Researcher: The target is mitochondrial glutaredoxin-2 from ticks (Ixodoidea): MSAATDFIEQTLEKNPVVIFSKSYCPFCHKAKRVFDELQVPYLAVELDGRADGGDIQEVLKQKTGARTVPRVFVNKQCLGGGSDVENMYREEKLQKLLQSNGLL

The starting nanobody is: EVQLVESGGGLVQPGRSLTLSCAASGFISSGDIMGWYRQAPGKQRELVAAIQQGATLIADSVKGRFTISRDNAKNSIYLQMNSLRPEDTALYYCAADLPETPGGLYWGQGTQVTVSS

Computed backbone of the complex, before any changes:
């Protein structure tokens, strides 16, 4: 049990769409643009501005299988990274997921 | 500890090509973001290209002329620079976004590219 685990769980509980991100990461910007185009609000957690950013990435690795940013969640479900989200958007699967969860 | 070493820079005439190489000494997974940045004298460092798990992102200013690739067996990334222009003159840096560096990118020392007629 760790402070990083608690933070992640509380963040996902309180926010329907969460992007774990680094502020200058170009693939994180791609993921953010998808939600911006759909006008769906999200919380970006900028790991590069946090002292515990590395701890958070390690817990994300344990929870999702990948420690890399972006890590994108919709209602606690990990969608993967920026390319995964963009593919889902292009295939209209993201829109359906958001609609089924009342977010779009 | 990861160490990034760039090579392949030099003086070239406009319209020519160069290939930059960046070798990493240490573990870097294909899921880690790696990329090329450049800094011209008196300007801020800017992204040129990035790669993560085979997905690539190329800056608009060089799109169609530059490509990025990764060779996992050699633990290396490459920047192919075609149709070089004088405005491409800069110090080119290899960078990696590693879990051990939560505050930013891990940088190489840079390799100079000078495009001059």
């Amino acid at each position: 049990m760790s402070a990083a685990t608690d933070f992640i769980e509380q963040t996902l509980e309180k926010n329907p769409v969460v992007i774990f991100s680094k502020s200058y990461c170009p693939f994180c910007h791609k993921a953010k643009r998808v939600f911006d185009e759909l006008q769906v609000p999200y919380l970006a957690v900028e790991l590069d501005g946090r002292a515990d950013g590395g701890d958070i990435q390690e817990v994300l690795k344990q929870k999702t299988g990948a420690r890399t940013v972006p890590r994108v969640f919709v209602n606690k479900q990990c969608l993967g990274g920026g390319s995964d989200v963009e593919n889902m958007y292009r295939e209209e699967k993201l829109q359906k997921l958001l609609q089924s969860n009342g977010l779009l | 500890e990861v160490q990034l070493v760039e090579s392949g820079g030099g003086l070239v005439q406009p319209g020519r090509s160069l290939t930059l190489s960046c070798a990493a000494s240490g573990f870097i997974s294909s899921g880690d973001i790696m990329g090329w940045y450049r800094q011209a004298p008196g300007k801020q460092r800017e992204l040129v290209a990035a790669i993560q798990q085979g997905a690539t992102l190329i800056a608009d200013s060089v799109k169609g002329r530059f490509t990025i690739s990764r060779d996992n067996a050699k633990n290396s990334i490459y920047l192919q620079m075609n149709s070089l222009r004088p405005e491409d003159t800069a110090l080119y840096y290899c960078a990696a976004d590693l879990p051990e560096t939560p505050g930013g990118l891990y940088w190489g020392q840079g390799t100079q590219v000078t495009v001059s007629s």

Modeller: Every structure and binding outcome here comes from computation, not from experiment.

Researcher: Numbering sequentially along each chain, what do the binder replacements G31H, I51M and P102N do?

Modeller: The candidate ranks worse than its parent, the best design so far. G31 in CDR1 only grazes target T68, I51 in CDR2 grazes target F27, and P102 in CDR3 lies loosely against target K22, L47, D48 and G54. The new pose is uncertain, and those faint contacts don't explain the loss.

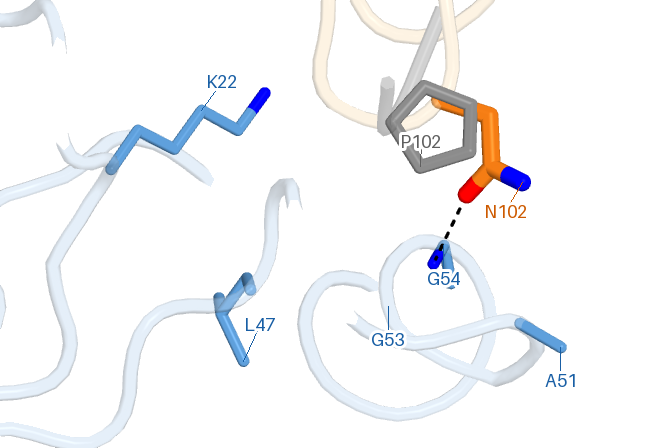
P102N near target K22, L47 and G54, with the old side chain gray, the new one orange and the target's residues blue. In every panel, a dashed line is a polar contact in that particular model; only those that persist from model to model count as bonds in the text.

Researcher: What about D97Y with P102N?

Modeller: This pair is predicted to bind more weakly. D97 in CDR3 forms a salt bridge with target K22, which neutral tyrosine cannot keep. That is a plausible cost, but no reliable pose emerges, and P102N may contribute.

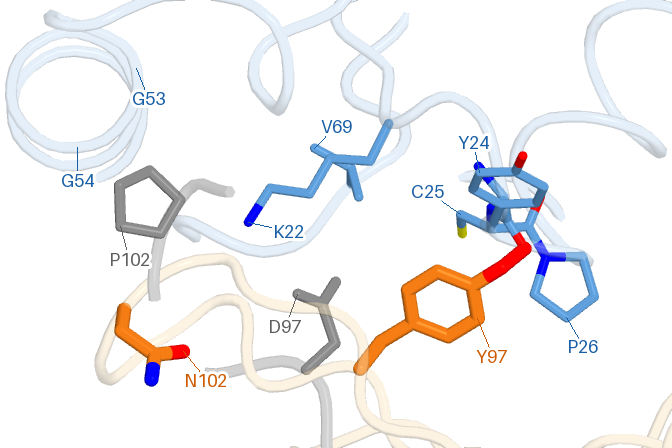
D97Y and P102N near target K22, Y24 and G54.

Researcher: And G31I with G104D?

Modeller: It ranks about the same, so the parent stays. In CDR3, G104's backbone hydrogen bond to target Y24 gives way to a glancing contact. I31 has no consistent partner, while binder D32 gains packing against target T68, so the changes may offset each other.

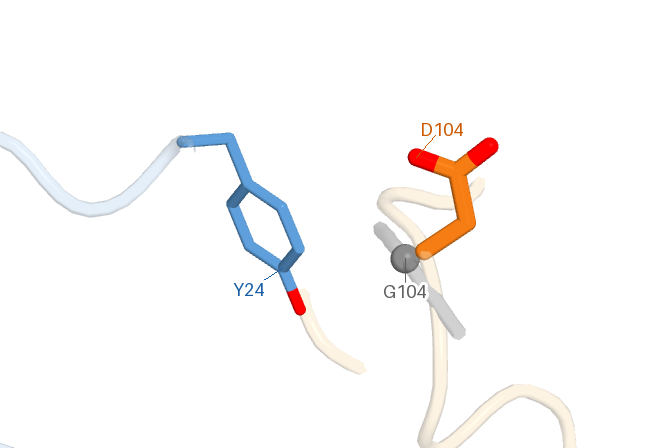
G104D beside target Y24.

Researcher: How do Q52K and P99E fare?

Modeller: They rank lower. Q52 in CDR2 rests against target F27 and hydrogen-bonds to the backbone of target V69, while P99 in CDR3 leans on target R67. The candidate cannot be placed reliably, leaving the cause open.

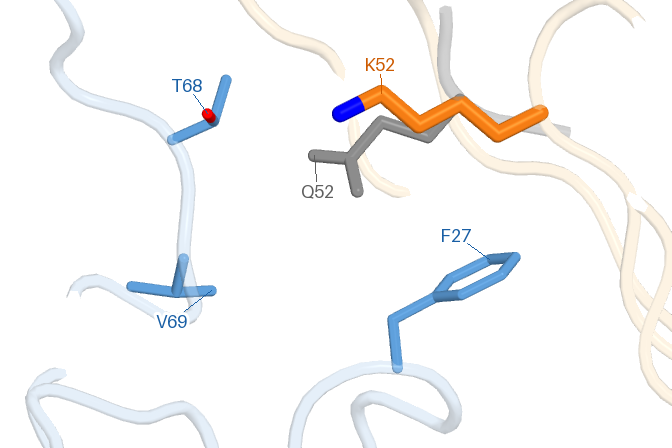
Q52K near target F27, T68 and V69.

Researcher: What happens with D32E and D97W?

Modeller: The modelled interaction gets weaker. Both positions hold salt bridges in the parent, D32 in CDR1 to target R67 and D97 to target K22. Glutamate keeps the charge, whereas tryptophan trades it for bulk, so I suspect D97W more, though the new geometry is unclear.

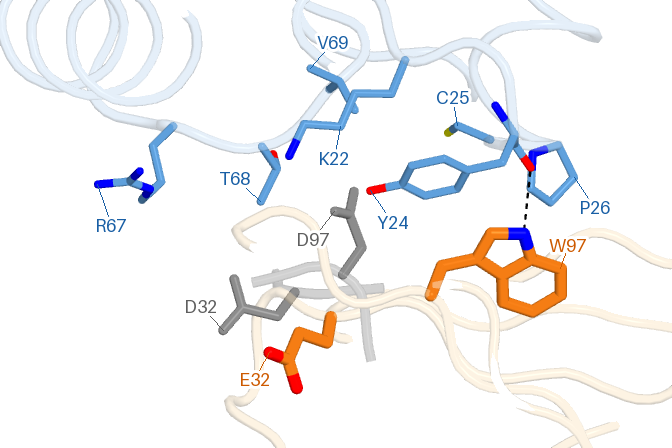
D97W and D32E near target K22, Y24 and R67.

Researcher: Suppose D97Y comes with P102K?

Modeller: That is expected to reduce affinity. It removes the acid paired with target K22 and adds a positive charge near that same lysine. Either could hurt, but there is no dependable pose to show it.

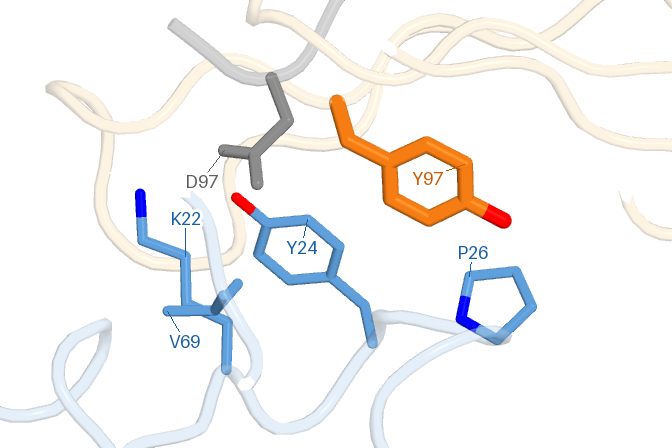
D97Y near target K22, Y24, P26 and V69.

Researcher: What about G103T and G104L in CDR3?

Modeller: The candidate ranks worse. G103 skims target Y24 and D48, and G104 bonds to that tyrosine through its backbone. The new arrangement is unresolved. Added bulk might crowd the loop, although the G104D candidate suggests glycine is not essential at 104.

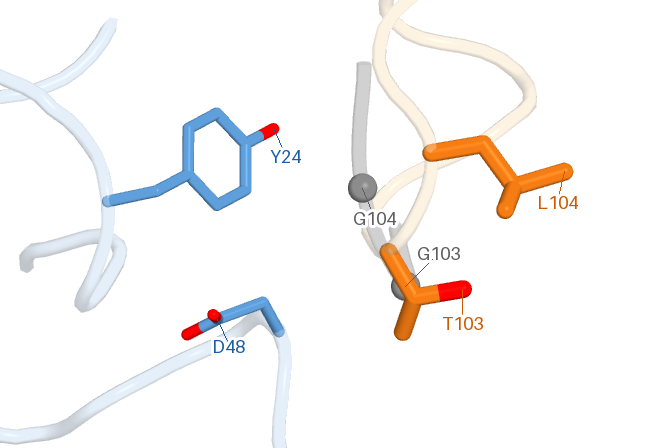
G103T and G104L near target Y24 and D48.

Researcher: And Q52K with P102L?

Modeller: Predicted binding is weaker. Lysine may fail to reproduce glutamine's hydrogen bond to target V69, and both candidates carrying it fall behind. Without a trustworthy pose, leucine's part is unknown.

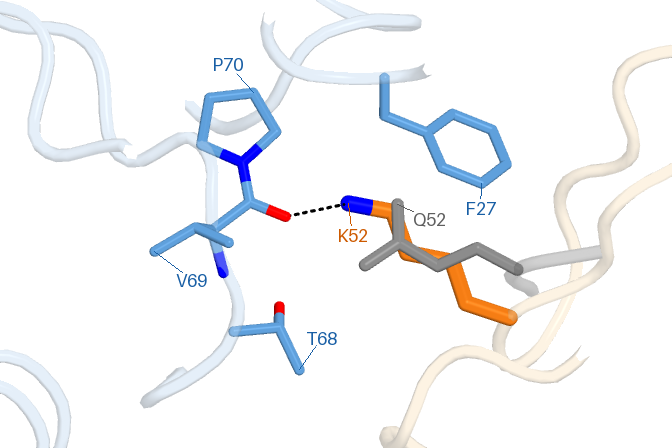
Q52K near target F27, V69 and P70.

Researcher: What does P99E with P102L give?

Modeller: It ranks better and becomes the parent. Where proline only brushed the surface, L102 packs against target K22, L47, D48 and G53, probably because its nonpolar side chain reaches farther. E99 exchanges proline's contact with target R67 for packing on target T68 and a backbone hydrogen bond to target Q57.

Binder L98 and T101 also gain backbone hydrogen bonds to target K22, although Q52 loses its bond to target V69 and D97 keeps its salt bridge to K22 without the packing. Neither replacement earns sole credit, but the result casts more suspicion on their earlier companion, Q52K.

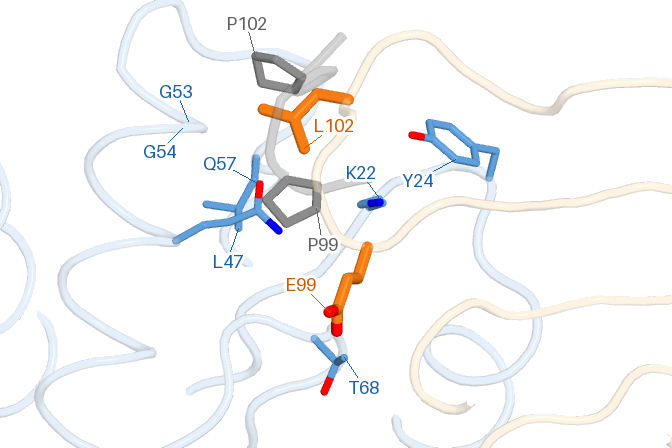
P102L and P99E near target K22, L47, G53, Q57 and T68.

Researcher: On that parent, what do L57S and D97I do?

Modeller: They rank far lower. L57 in CDR2 covers target P26, F27 and K30, and D97 now lies against target Y24 besides pairing with K22. The new contacts are uncertain, but serine offers less nonpolar surface and isoleucine cannot form a salt bridge.

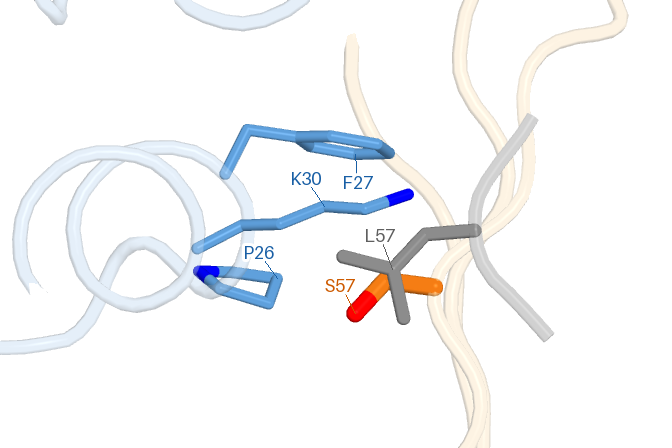
L57S near target P26, F27 and K30.

Researcher: How about Q52R with E99I?

Modeller: The modelled interaction gets much weaker. The replacements put at risk Q52's packing on target F27 and E99's contacts with target Q57 and T68. With no credible pose, I cannot tell which matters.

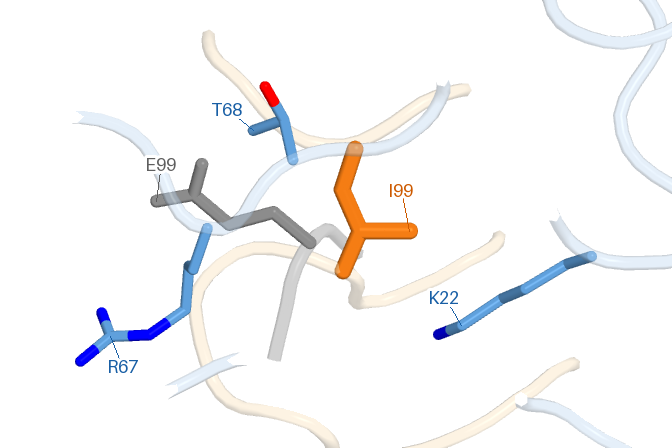
E99I near target K22, R67 and T68.

Researcher: And Q52R with T101G?

Modeller: This ranks far worse. T101 in CDR3 bonds to target K22 through its backbone, which glycine could also do, though it might loosen the loop. The pose is unsettled, and Q52R is again not tested alone.

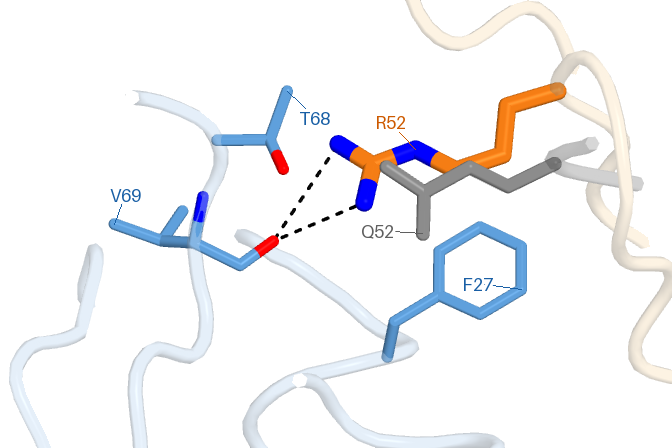
Q52R near target F27, T68 and V69.

Researcher: What comes of Q53G and T101S?

Modeller: The candidate is predicted to bind more tightly, and both replacements carry forward. S101 keeps the backbone hydrogen bond to target K22 and adds one to target Y24, perhaps because a smaller side chain lets the loop settle. Binder position 53 in CDR2 makes no lasting contact before or after, though it could act indirectly.

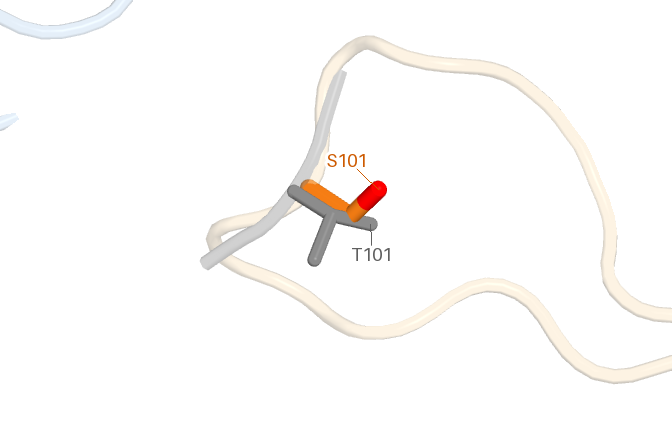
T101S, with no target residue close enough to be drawn.

Researcher: What about I51W, D97W and S101Q?

Modeller: They are expected to reduce affinity sharply. All add bulk: at I51, which hardly meets target F27, and at D97 and S101, which both engage target K22 and Y24. Crowding and the missing charge are plausible causes, but the complex is too uncertain to confirm either.

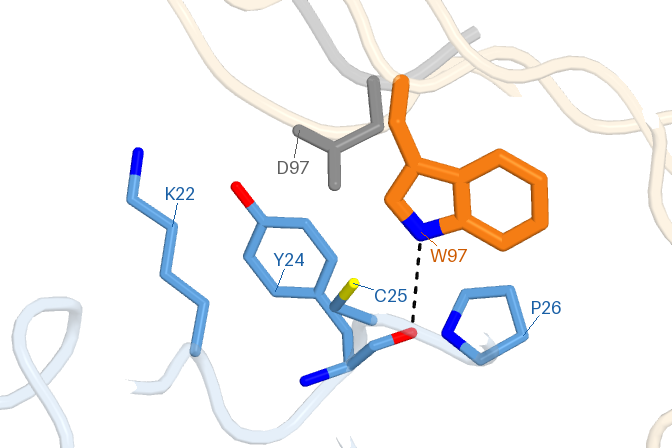
D97W near target K22, Y24, C25 and P26.

Researcher: How do G31I, Q52R and L98I fare together?

Modeller: They rank higher, giving a new parent. R52 keeps the packing on target F27 and restores the hydrogen bond to target V69's backbone, plausibly through arginine's reach and multiple donors. I98 in CDR3 retains the backbone bond to target K22, and I31 has no stable contact. Binder A50 gains packing on target P26, while D97 loses it on target Y24. Since Q52R also appears in two much poorer candidates, its value may depend on the accompanying residues.

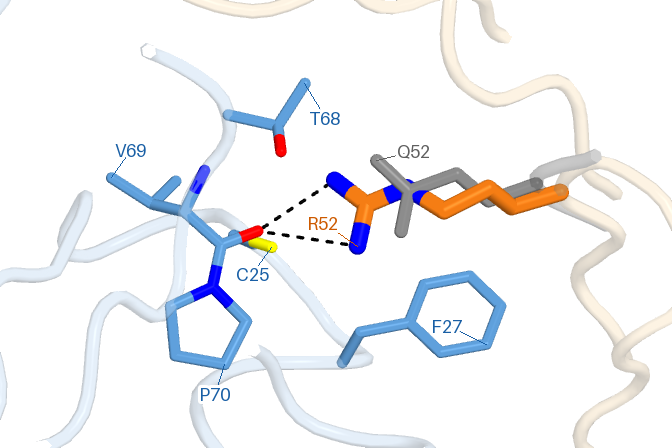
Q52R near target C25, F27, V69 and P70.

Researcher: What do L57D and E99R do?

Modeller: Binding is predicted to be much weaker. In this parent, E99 has a salt bridge to target R67, packs on R67 and T68, and makes backbone bonds to target K22 and Q57. R99 keeps only the T68 contact, suggesting that a positive charge suits this basic patch poorly. D57 still meets target F27 and K30 but loses P26, and a charge on that largely nonpolar surface may also cost.

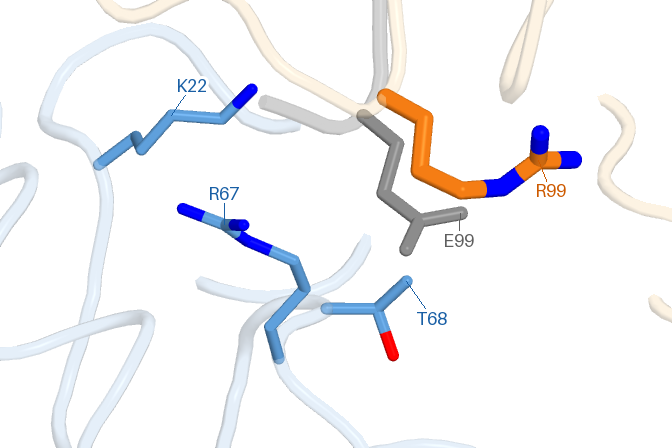
E99R near target K22, R67 and T68.

Researcher: And L102N, G104R and L105T?

Modeller: That candidate ranks far lower. L102 covers the patch around target L47, while G104 and L105 in CDR3 hold target Y24. Smaller polar residues probably sacrifice the leucines' packing, though the new placement is doubtful.

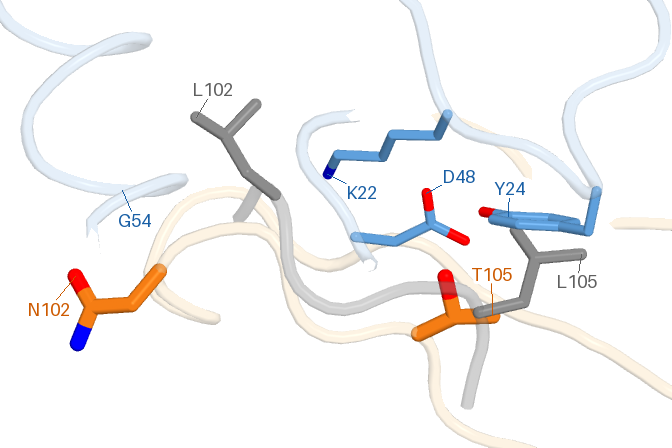
L102N and L105T near target K22, Y24, D48 and G54, with the old binder laid onto the new pose.

Researcher: What about A50K with G103F?

Modeller: It ranks much worse, and the parent stays. A50 in CDR2 sits against target P26, and G103 lightly touches target Y24. Large side chains may not fit there, but no firm pose supports that inference.

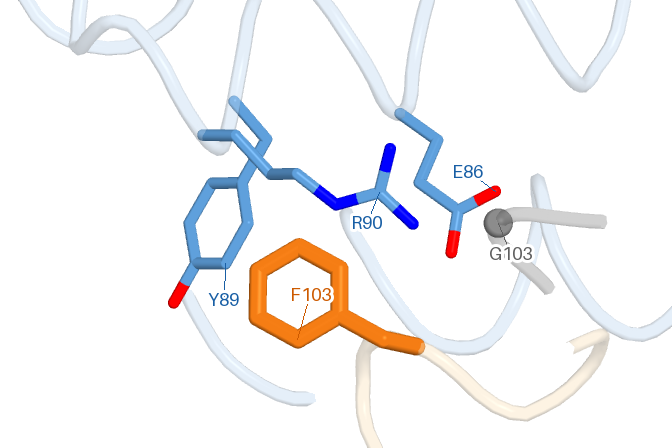
G103F near target E86, Y89 and R90, with the old binder laid onto the new pose.

Researcher: Which design is best overall?

Modeller: The one carrying G31I, Q52R, Q53G, L98I, P99E, T101S and P102L. It ranks far better than the start, with a confidently predicted interface: EVQLVESGGGLVQPGRSLTLSCAASGFISSIDIMGWYRQAPGKQRELVAAIRGGATLIADSVKGRFTISRDNAKNSIYLQMNSLRPEDTALYYCAADIEESLGGLYWGQGTQVTVSS

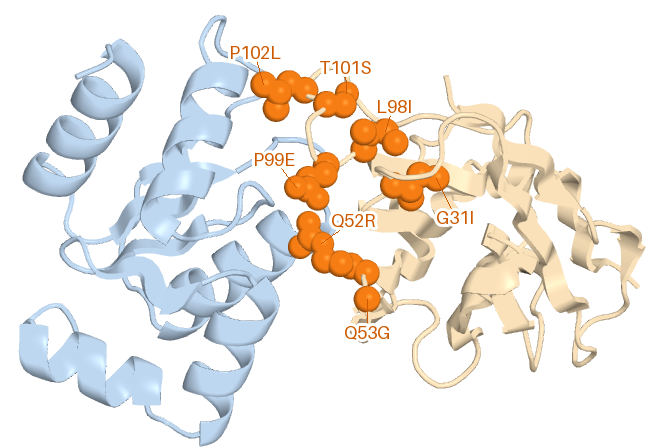
The whole final complex, with the target pale blue, the binder pale orange and side chains that differ from the start as orange spheres.

Researcher: What does this target want from a binder?

Modeller: The predictions favor a CDR3 built around target K22 and Y24, with backbone hydrogen bonds from binder positions 98, 99, 101 and 104. They favor acids at 97 and 99 for target K22 and R67, a small serine at 101, and leucines at 102 and 105 for the target's L47 patch and Y24.

Target P26 and F27 take nonpolar cover from binder I33, L47, A50 and L57. Binder position 52 suits a side chain that packs on F27 and reaches the backbone of target V69, as arginine does in this sequence. Framework D60 adds a salt bridge to target R33.

The predictions argue against losing the acid at 97, lysine at 52, a positive charge at 99, polar residues at 57 or 102, and bulk at 50 or 103. Each of these comes from combined replacements, so each remains an inference.